Round-by-round mutations in a nanobody against a phage Gp13 family protein

The target is a Gp13 family phage protein from the Vibrio harveyi group, and the binder is a nanobody. Residues in both are numbered sequentially along the chains shown.

Target sequence: MAVEFKAVDDSDLDLLLSDLRTADIAEINAMTTKSVRTAIKESLALSEWALCAYCDGDLLAVFGLSGQCILTGLASPWMIGTNSIYKHKKEFWKASVEVVEWMKSRCDHLENFVHTDHKSAIAWLMRLGFSFDNEIVDGRNGSKFMRFHLCAL

Starting nanobody sequence: QVQLVESGGGLVQAGGSLRLSCAASGYTVSTYTNGWFRQAPGKEREGVAAMRSSDGKTLYADSVKGRFTISRDKGKNTVYLQMDSLKPEDTATYYCAALQGFHHLGGGYQWGQGTQVTVSS

The two are predicted to dock like this:
């Protein structure tokens, strides 16, 4: 049915880690030598807010917003997904649109970086209206990341 | 990975000018949004100026508009804060910052160690 949102606790993290998408694991490892669990916990600690997205009892994603600054109107959206997204594509898409519209109402500028090999994430971000530019950041082991952004005006 | 080193602080009389520099390494200064923040003793850290990475837009706190200018030099990989018409209330430790984050990892500001600016009356 519809996606439900809740606060993130340790049991949600255990479930997330048990079913991460391969490309999400690869992206995290492309930027850090820390364990995936440690990296996610640090992201939660840096975030203004973070939530779980569930559909029919299946965890789809943990996501949040970090780096918010009143001076700049800037914030960095992030999302880590499970393989359960593939079972709930329509619901996940609808929730994604709603979350992005909500973030745009709070922030003038959304910006982050996505691994160039994470094709499904890039397609999803393009469909949500994010723009990509030629700015490339190097990660570990020759990996490349591409800046995406969205201006709310 | 990302390192930021501030310089150019010092003691200056009211009405004077200073130019702060922030030497960046581990990234190109156009890649992340760069900002200058300041903190006076007993006060919370506040944003002073920023330059957005995606469009280069500059933004300023109301208290410094018209007096401070943020800029960058990609060739030197350095961000600058030109501070003119300085006032005693501008006295603070000034920090350079870069917003670093990734799609699957939330980001935060990476901070330099700061440089002291003291404006005497």
């Amino acid at each position: 049915m519809a996606v439900e949102f809740k606060a993130v606790d340790d049991s949600d993290l255990d479930l997330l880690l048990s079913d991460l998408r391969t490309a999400d694991i690869a992206e995290i490892n492309a930027m850090t030598t820390k364990s995936v669990r440690t990296a996610i916990k640090e992201s939660l600690a840096l975030s203004e807010w973070a939530l779980c997205a569930y559909c029919d009892g299946d965890l789809l994603a943990v996501f949040g917003l970090s780096g918010q600054c009143i001076l700049t109107g800037l914030a960095s959206p992030w999302m880590i997904g499970t393989n359960s997204i593939y079972k709930h594509k329509k619901e996940f898409w609808k929730a994604s649109v709603e979350v992005v519209e909500w973030m745009k109402s709070r922030c003038d500028h959304l910006e982050n970086f996505v691994h160039t090999d994470h094709k499904s994430a890039i397609a999803w971000l393009m469909r949500l209206g994010f723009s990509f530019d030629n700015e490339i950041v190097d990660g570990r082991n020759g990996s490349k990341f591409m800046r995406f952004h969205l201006c709310a005006l | 990975q990302v390192q930021l080193v501030e310089s150019g602080g010092g003691l200056v009389q009211a009405g004077g000018s200073l130019r702060l520099s922030c030497a960046a390494s581990g990234y190109t200064v156009s890649t992340y949004t760069n900002g200058w923040f300041r903190q006076a003793p007993g006060k919370e850290r506040e944003g002073v100026a920023a330059m957005r990475s995606s469009d280069g837009k500059t933004l300023y706190a109301d208290s410094v508009k018209g007096r401070f200018t943020i800029s960058r030099d990609k060739g030197k990989n350095t961000v600058y804060l030109q501070m003119d018409s300085l006032k005693p209330e501008d006295t603070a430790t000034y920090y350079c910052a870069a917003l670093q984050g990734f799609h699957h990892l939330g980001g935060g500001y990476q901070w330099g160690q700061g440089t002291q600016v003291t404006v005497s009356s």

The structures are computed models, and every effect on binding reported here comes from a computed interface score, not from an experiment.

The first round combined T31Y + H104V + G106Q, and the variant is predicted to be affinity-lowering. In the starting design, Thr31 of CDR1 hydrogen-bonded to target Glu135 and lay against Phe113 and Val137. His104 of CDR3 hydrogen-bonded to Asp24 and Glu27 on a target helix, and the backbone of Gly106 bonded to Ser43. The variant's pose was too uncertain to show what replaced these contacts. Two of the changes add considerable bulk, which may have crowded the interface, but the three effects cannot be separated. The starting design remained the running best.

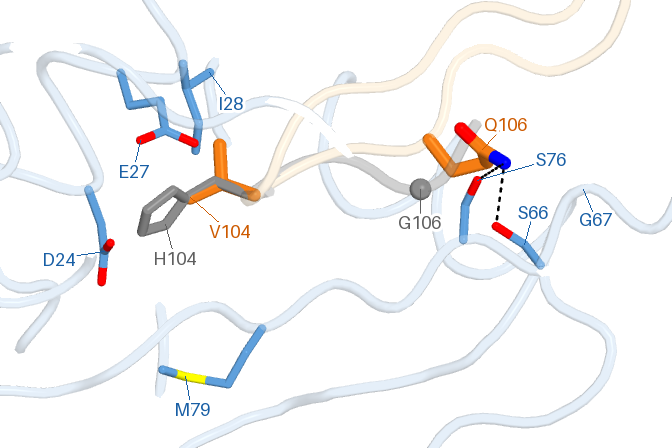
Close-up of H104V and G106Q near target residues Asp24, Glu27, Ile28 and Ser66, with the old side chains in gray, the new ones in orange and the target's residues in blue. The close-ups each come from a single predicted structure, whose polar contacts are dashed; the text goes by what most predictions agree on, which may be fewer bonds.

The second round brought S53Y + F102L + G107L. The predicted verdict was strongly reduced binding. Ser53 in CDR2 had hydrogen-bonded to Glu111 and Arg147, on target strands. Phe102 had sat against Met31 and Phe145, with its backbone bonded to Asn112, while the backbone of Gly107 bonded to Ser66. No dependable placement was obtained for the variant. A tyrosine is much larger than the serine it replaced, so crowding beside Glu111 and Arg147 is one plausible cause. The running best did not change.

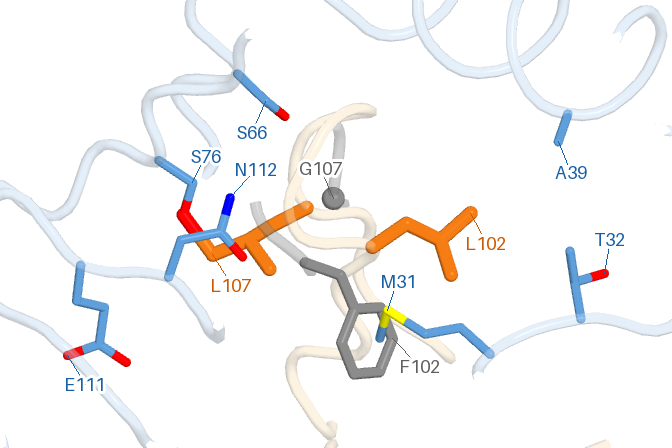
Close-up of F102L and G107L, with target residues Met31, Ala39, Ser66 and Asn112 among those drawn.

Next came T28Q + G101Q + G106N. Assuming the binder acquires all three, the complex with the target is expected to be less stable. Thr28 had no lasting contact with the target, and Gly101 only grazed Asn112 and Phe113. The clearest interaction at stake was the backbone hydrogen bond from Gly106 to Ser43. The new contacts could not be resolved. Both glycines gave way to larger polar side chains, and there may have been little room for them. The starting design was kept.

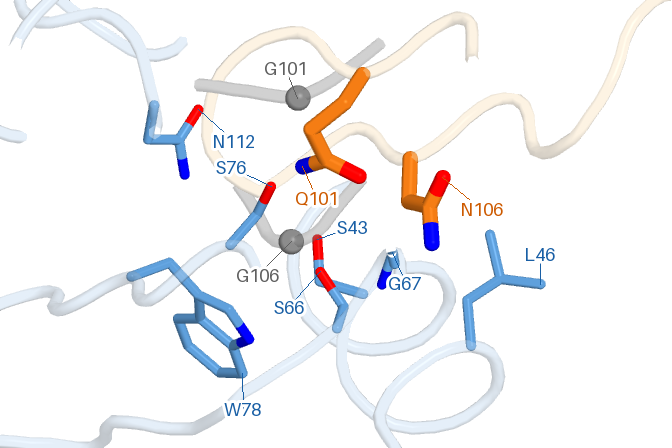
Close-up of G101Q and G106N, with target residues Ser43, Leu46, Ser66 and Asn112 among those drawn.

A single mutation followed, Y109P. When it was modeled, the complex with the target was predicted to be destabilized. Tyr109, late in CDR3, had rested against target Cys69. The variant's pose was not reliable enough to show where the proline went. Proline is smaller and has no aromatic ring, so it probably covered less of that surface. The running best stayed as it was.

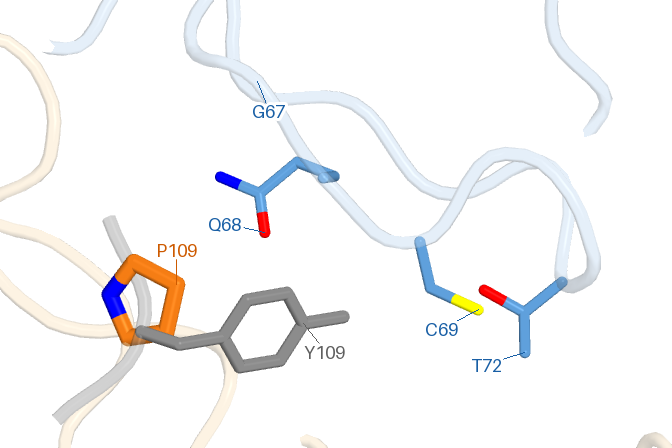
Close-up of Y109P beside target residues Gly67, Gln68, Cys69 and Thr72.

The fifth round joined T33D + G101P + F102G. In this variant, the bond with the target is predicted to be much weaker than in the running best. Thr33 of CDR1 had packed against Leu74, in a target loop, while Gly101 made only marginal contact and Phe102 touched Met31 and Phe145. The model did not settle on a pose. Aspartate would bring a negative charge to a spot beside a nonpolar leucine, a likely cost, though this round cannot isolate it. None of the three was carried forward.

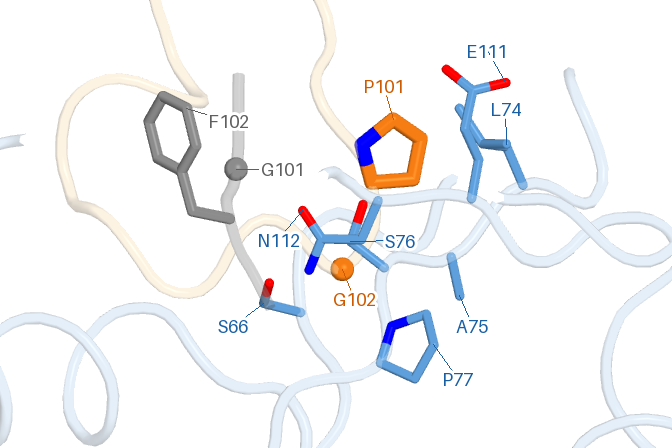
Close-up of F102G and G101P, with the variant laid onto the earlier design's pose and target residues Leu74, Ser76, Glu111 and Asn112 among those drawn.

Y32T was modeled alone. Predicted annotation for Y32T: affinity-reducing. Tyr32 in CDR1 had packed against Phe113 on a target strand, an aromatic side chain meeting another. The variant's own contacts remained unclear. Threonine is smaller and has no ring, so it probably could not cover Phe113 as tyrosine did. Tyr32 was retained.

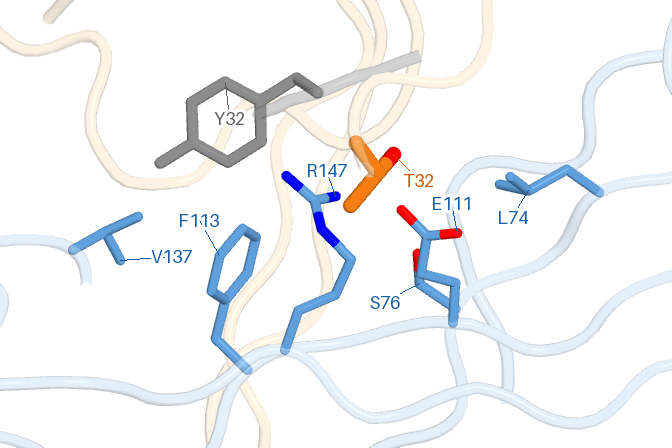
Close-up of Y32T near target residues Leu74, Glu111, Phe113, Val137 and Arg147.

Position 109 came up again with Y109I. This variant, too, is predicted to be affinity-lowering. The contact in question was again the one between Tyr109 and Cys69, and again no trustworthy pose emerged. Isoleucine is nonpolar but smaller than tyrosine and not aromatic. Together with Y109P, this suggests that the size or the ring of tyrosine mattered in this version of the loop. The starting design was still the running best.

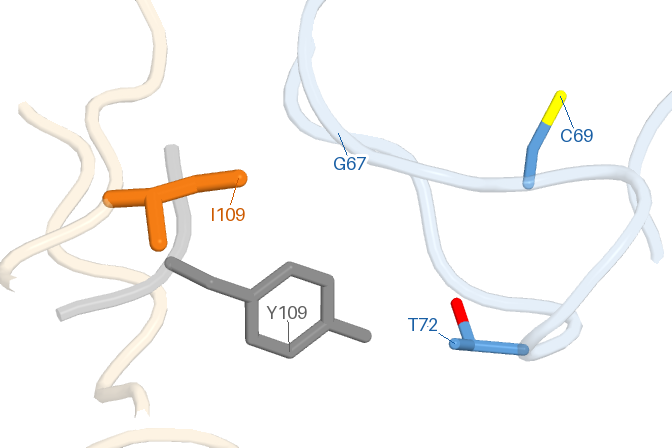
Close-up of Y109I beside target residues Gly67, Cys69 and Thr72.

The eighth round combined S54V + H104A + L105V. The predicted verdict was improved binding. In CDR2, Ser54 had hydrogen-bonded to His109 and touched His149; Val54 packed against His109, Arg147 and His149. In CDR3, Ala104 gave up the histidine's hydrogen bonds to Asp24 and Glu27 but stayed against Glu27 and Ile28. Val105 kept Ala39 and exchanged Ile28 for Met31, and neighboring His103 gained a hydrogen bond to Glu27. The smaller CDR3 side chains may simply have fitted better against the helix, but no single mutation can be credited. All three were carried forward into a new running best.

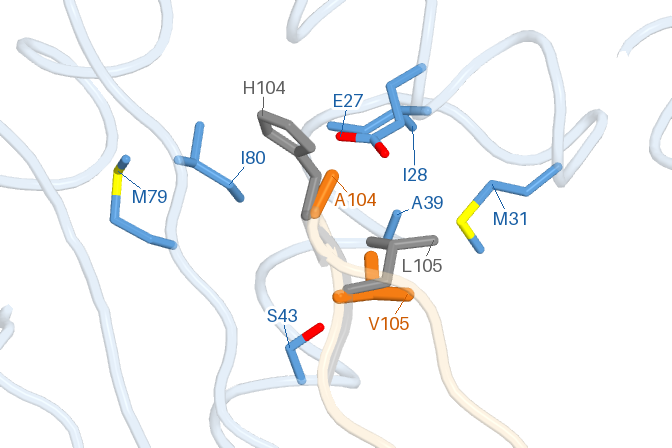
Close-up of H104A and L105V, with target residues Glu27, Ile28, Met31 and Ala39 among those drawn.

On that background came G106P. Assuming the binder acquires it, the complex with the target is expected to be less stable. Pro106 packed against Ser43, Ser66 and Trp78, but the backbone hydrogen bond to Ser43 was gone, as was one between Gly107 and target Gly67. Small gains at Ala50 and Val105 did not make up for this. Proline is poorly suited to backbone hydrogen bonding, which probably explains the loss. Gly106 stayed.

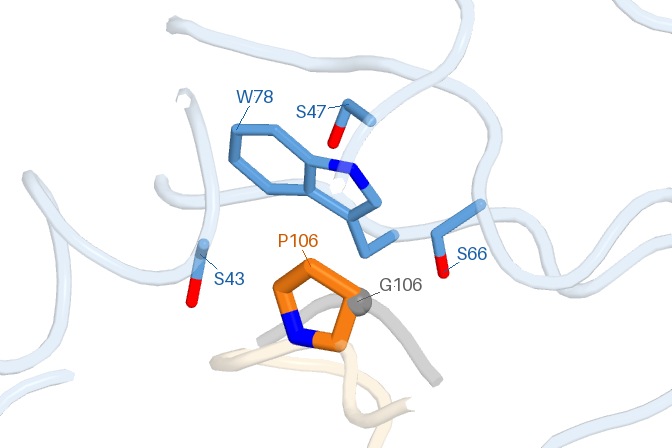
Close-up of G106P beside target residues Ser43, Ser47, Ser66 and Trp78.

T33D + S53G + F102G came next. When they were modeled together, the complex with the target was predicted to be destabilized. Asp33 still touched Leu74 but now lay close to Glu111, which carries the same negative charge. Gly53 lost the serine's hydrogen bonds to Glu111 and Arg147. Gly102 kept the backbone bond to Asn112 without the phenylalanine's packing, and Thr31 lost its contacts with Glu135. Repulsion between Asp33 and Glu111 is a reasonable suspect, but the shares of the three mutations are unknown from this round. The running best was unchanged.

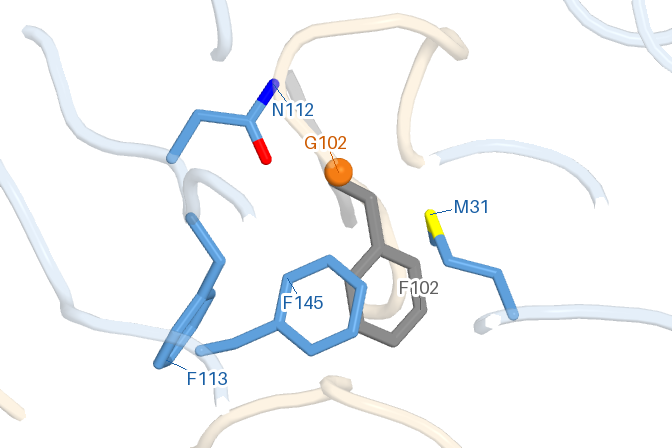
Close-up of F102G near target residues Met31, Asn112, Phe113 and Phe145.

The next variant carried Y32H + L59I + L99V. In it, the bond with the target is predicted to be weaker than in the running best. His32 no longer packed against Phe113 and only brushed Arg147. Ile59 held Thr72 and added Leu71, while Val99 kept Leu74 but lost Gly67. Thr31 also lost Phe113 and Glu135. As with Y32T, a side chain smaller than tyrosine seems not to have covered Phe113, although the other two changes may have contributed. None was kept.

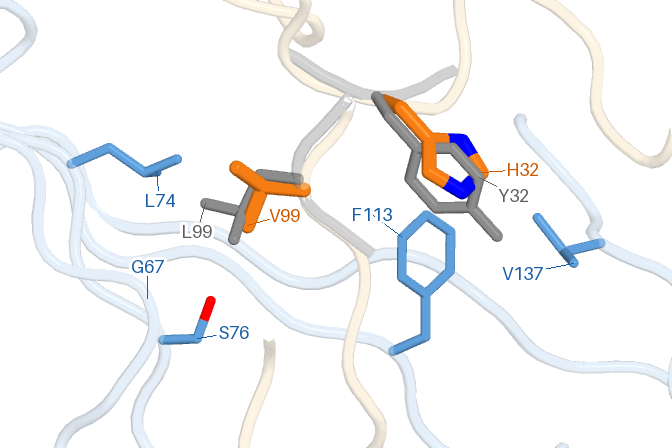
Close-up of L99V and Y32H near target residues Gly67, Leu74, Ser76, Phe113 and Val137.

A50K was modeled alone. Predicted annotation for A50K: strongly affinity-reducing. Ala50 in CDR2 sat at the edge of contact with Leu71 and Thr72, in a target loop. The lysine variant gave no pose that could be read with assurance. A long, charged side chain was probably hard to fit where a small nonpolar one had been. Ala50 was retained.

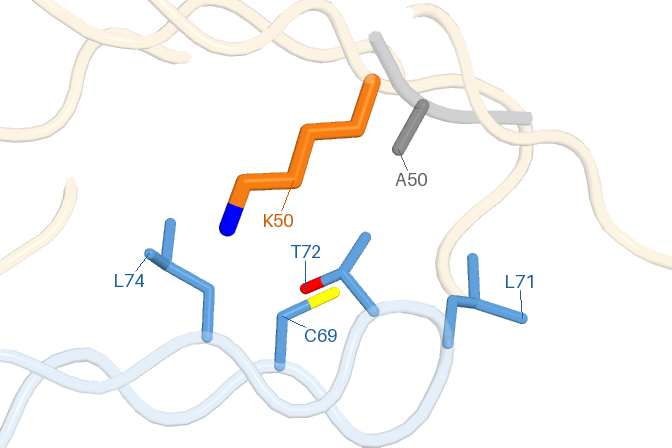
Close-up of A50K beside target residues Cys69, Leu71, Thr72 and Leu74.

F102G then appeared by itself. The variant is predicted to be affinity-enhancing. Gly102 gave up the packing against Met31 and Phe145 but kept its backbone hydrogen bond to Asn112. Val105 gained contact with Ile28, while Thr31 lost Phe113 and Glu135. On balance the contacts do not explain the gain. The result does suggest that the loss seen with T33D + S53G + F102G came from one or both of the other two mutations. F102G joined the running best.

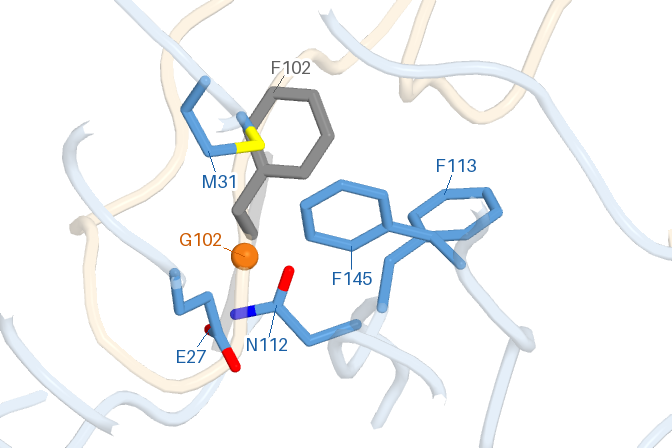
Close-up of F102G near target residues Glu27, Met31, Asn112, Phe113 and Phe145.

V54S + A104Y + V105L followed. The predicted verdict was strongly reduced binding. Before the change, Val54 packed against His109 and His149, Ala104 lay along Asp24, Glu27 and Ile28, and Val105 touched Ile28 and Met31. The new arrangement could not be determined. Tyrosine is far bulkier than alanine, and a clash with the closely apposed helix is the likeliest problem, though unproven. The valines and the alanine remained.

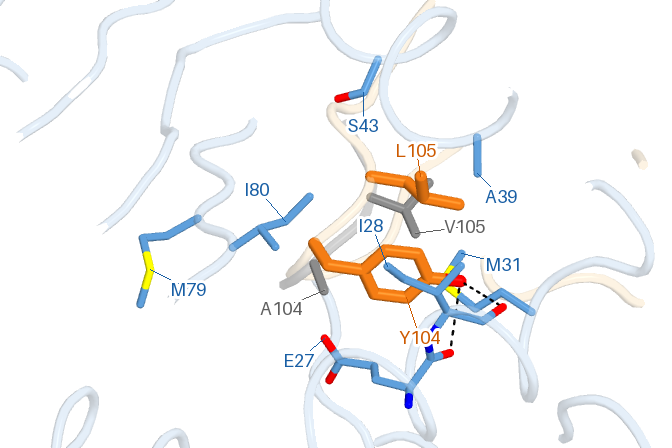
Close-up of A104Y and V105L, with target residues Glu27, Ile28, Met31 and Ala39 among those drawn.

The fifteenth round changed three neighbors, G107I + G108K + Y109P. Assuming the binder acquires them, the complex with the target is expected to be much more stable. Ile107 kept the backbone hydrogen bond to Ser66 and added packing on Ser66 and Ser76. Lys108 formed a salt bridge with Glu42 and packed against Met31, where Gly108 had hardly reached Leu46. Pro109 lost the tyrosine's contacts with Gly67 but settled against Leu46. The binder shifted on the target, and Thr31 regained Glu135 and Val137. The new pairing of opposite charges probably helped, but the mutations were not separated. All three were carried forward.

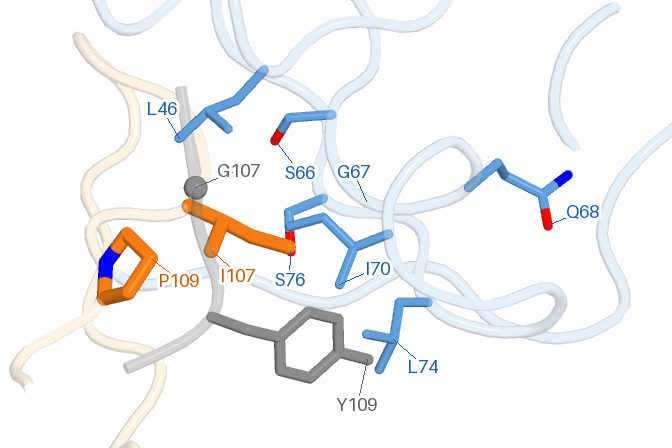
Close-up of G107I and Y109P, with target residues Leu46, Ser66, Gly67 and Ser76 among those drawn.

The sixteenth round was R52S + L99F + G101W. When these were modeled, the complex with the target was predicted to be strongly destabilized. Arg52 of CDR2 had formed a salt bridge with Asp108, hydrogen-bonded to the backbone of Gly73 and packed on His109. Leu99 had touched Leu74, and Gly101 had made only light contacts. The replacements could not be placed reliably. Serine has no charge to pair with Asp108, which probably accounts for part of the loss. The running best stood.

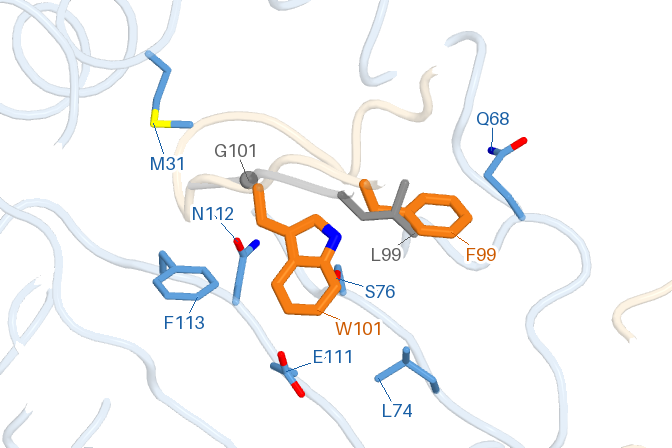
Close-up of G101W and L99F, with target residues Met31, Leu74, Asn112 and Phe113 among those drawn.

The overall best is therefore the design from the fifteenth round, carrying S54V + F102G + H104A + L105V + G107I + G108K + Y109P. It is predicted to bind far better than the starting nanobody.

Final nanobody sequence: QVQLVESGGGLVQAGGSLRLSCAASGYTVSTYTNGWFRQAPGKEREGVAAMRSVDGKTLYADSVKGRFTISRDKGKNTVYLQMDSLKPEDTATYYCAALQGGHAVGIKPQWGQGTQVTVSS

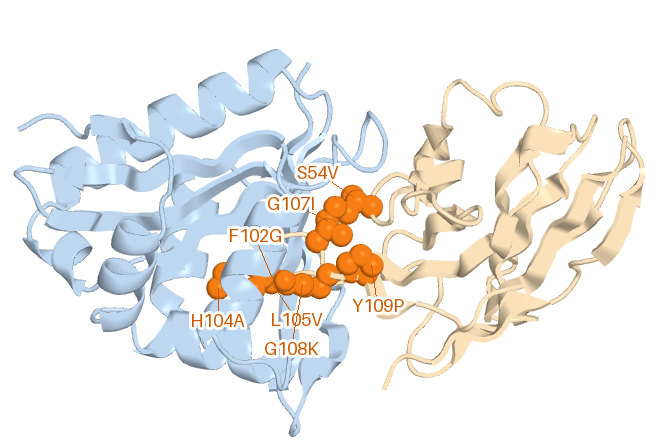
The whole final complex, with the target in pale blue, the binder in pale orange and the side chains that differ from the start as orange spheres.

What the predictions favor is a CDR3 that lies close against the target, with polar and charged contacts around it. Positions 104 and 105 appear to want small nonpolar side chains, alanine and valine, beside Glu27, Ile28 and Asn112; a tyrosine at 104 came with a large loss, though in company. Glycine suits 102, the one substitution there tested alone, and 106, where glutamine, asparagine and proline all accompanied losses. At 107 to 109, isoleucine, lysine and proline work as a set, with the lysine facing Glu42. Proline at 109 failed alone in the starting design, so its value may depend on its surroundings.

In CDR1, position 32 favors tyrosine against Phe113, and 33 a neutral threonine that can hydrogen-bond to Glu111. In CDR2, 50 should stay small and uncharged, 53 favors serine facing Glu111, and 54 seems to favor valine among His109, Arg147 and His149. Arg52 and Lys57 both pair with Asp108 in the final model and look worth keeping. The things to avoid are negative charge near Glu111, bulk at 50 or 104, and, more tentatively, large side chains at 53 and 101.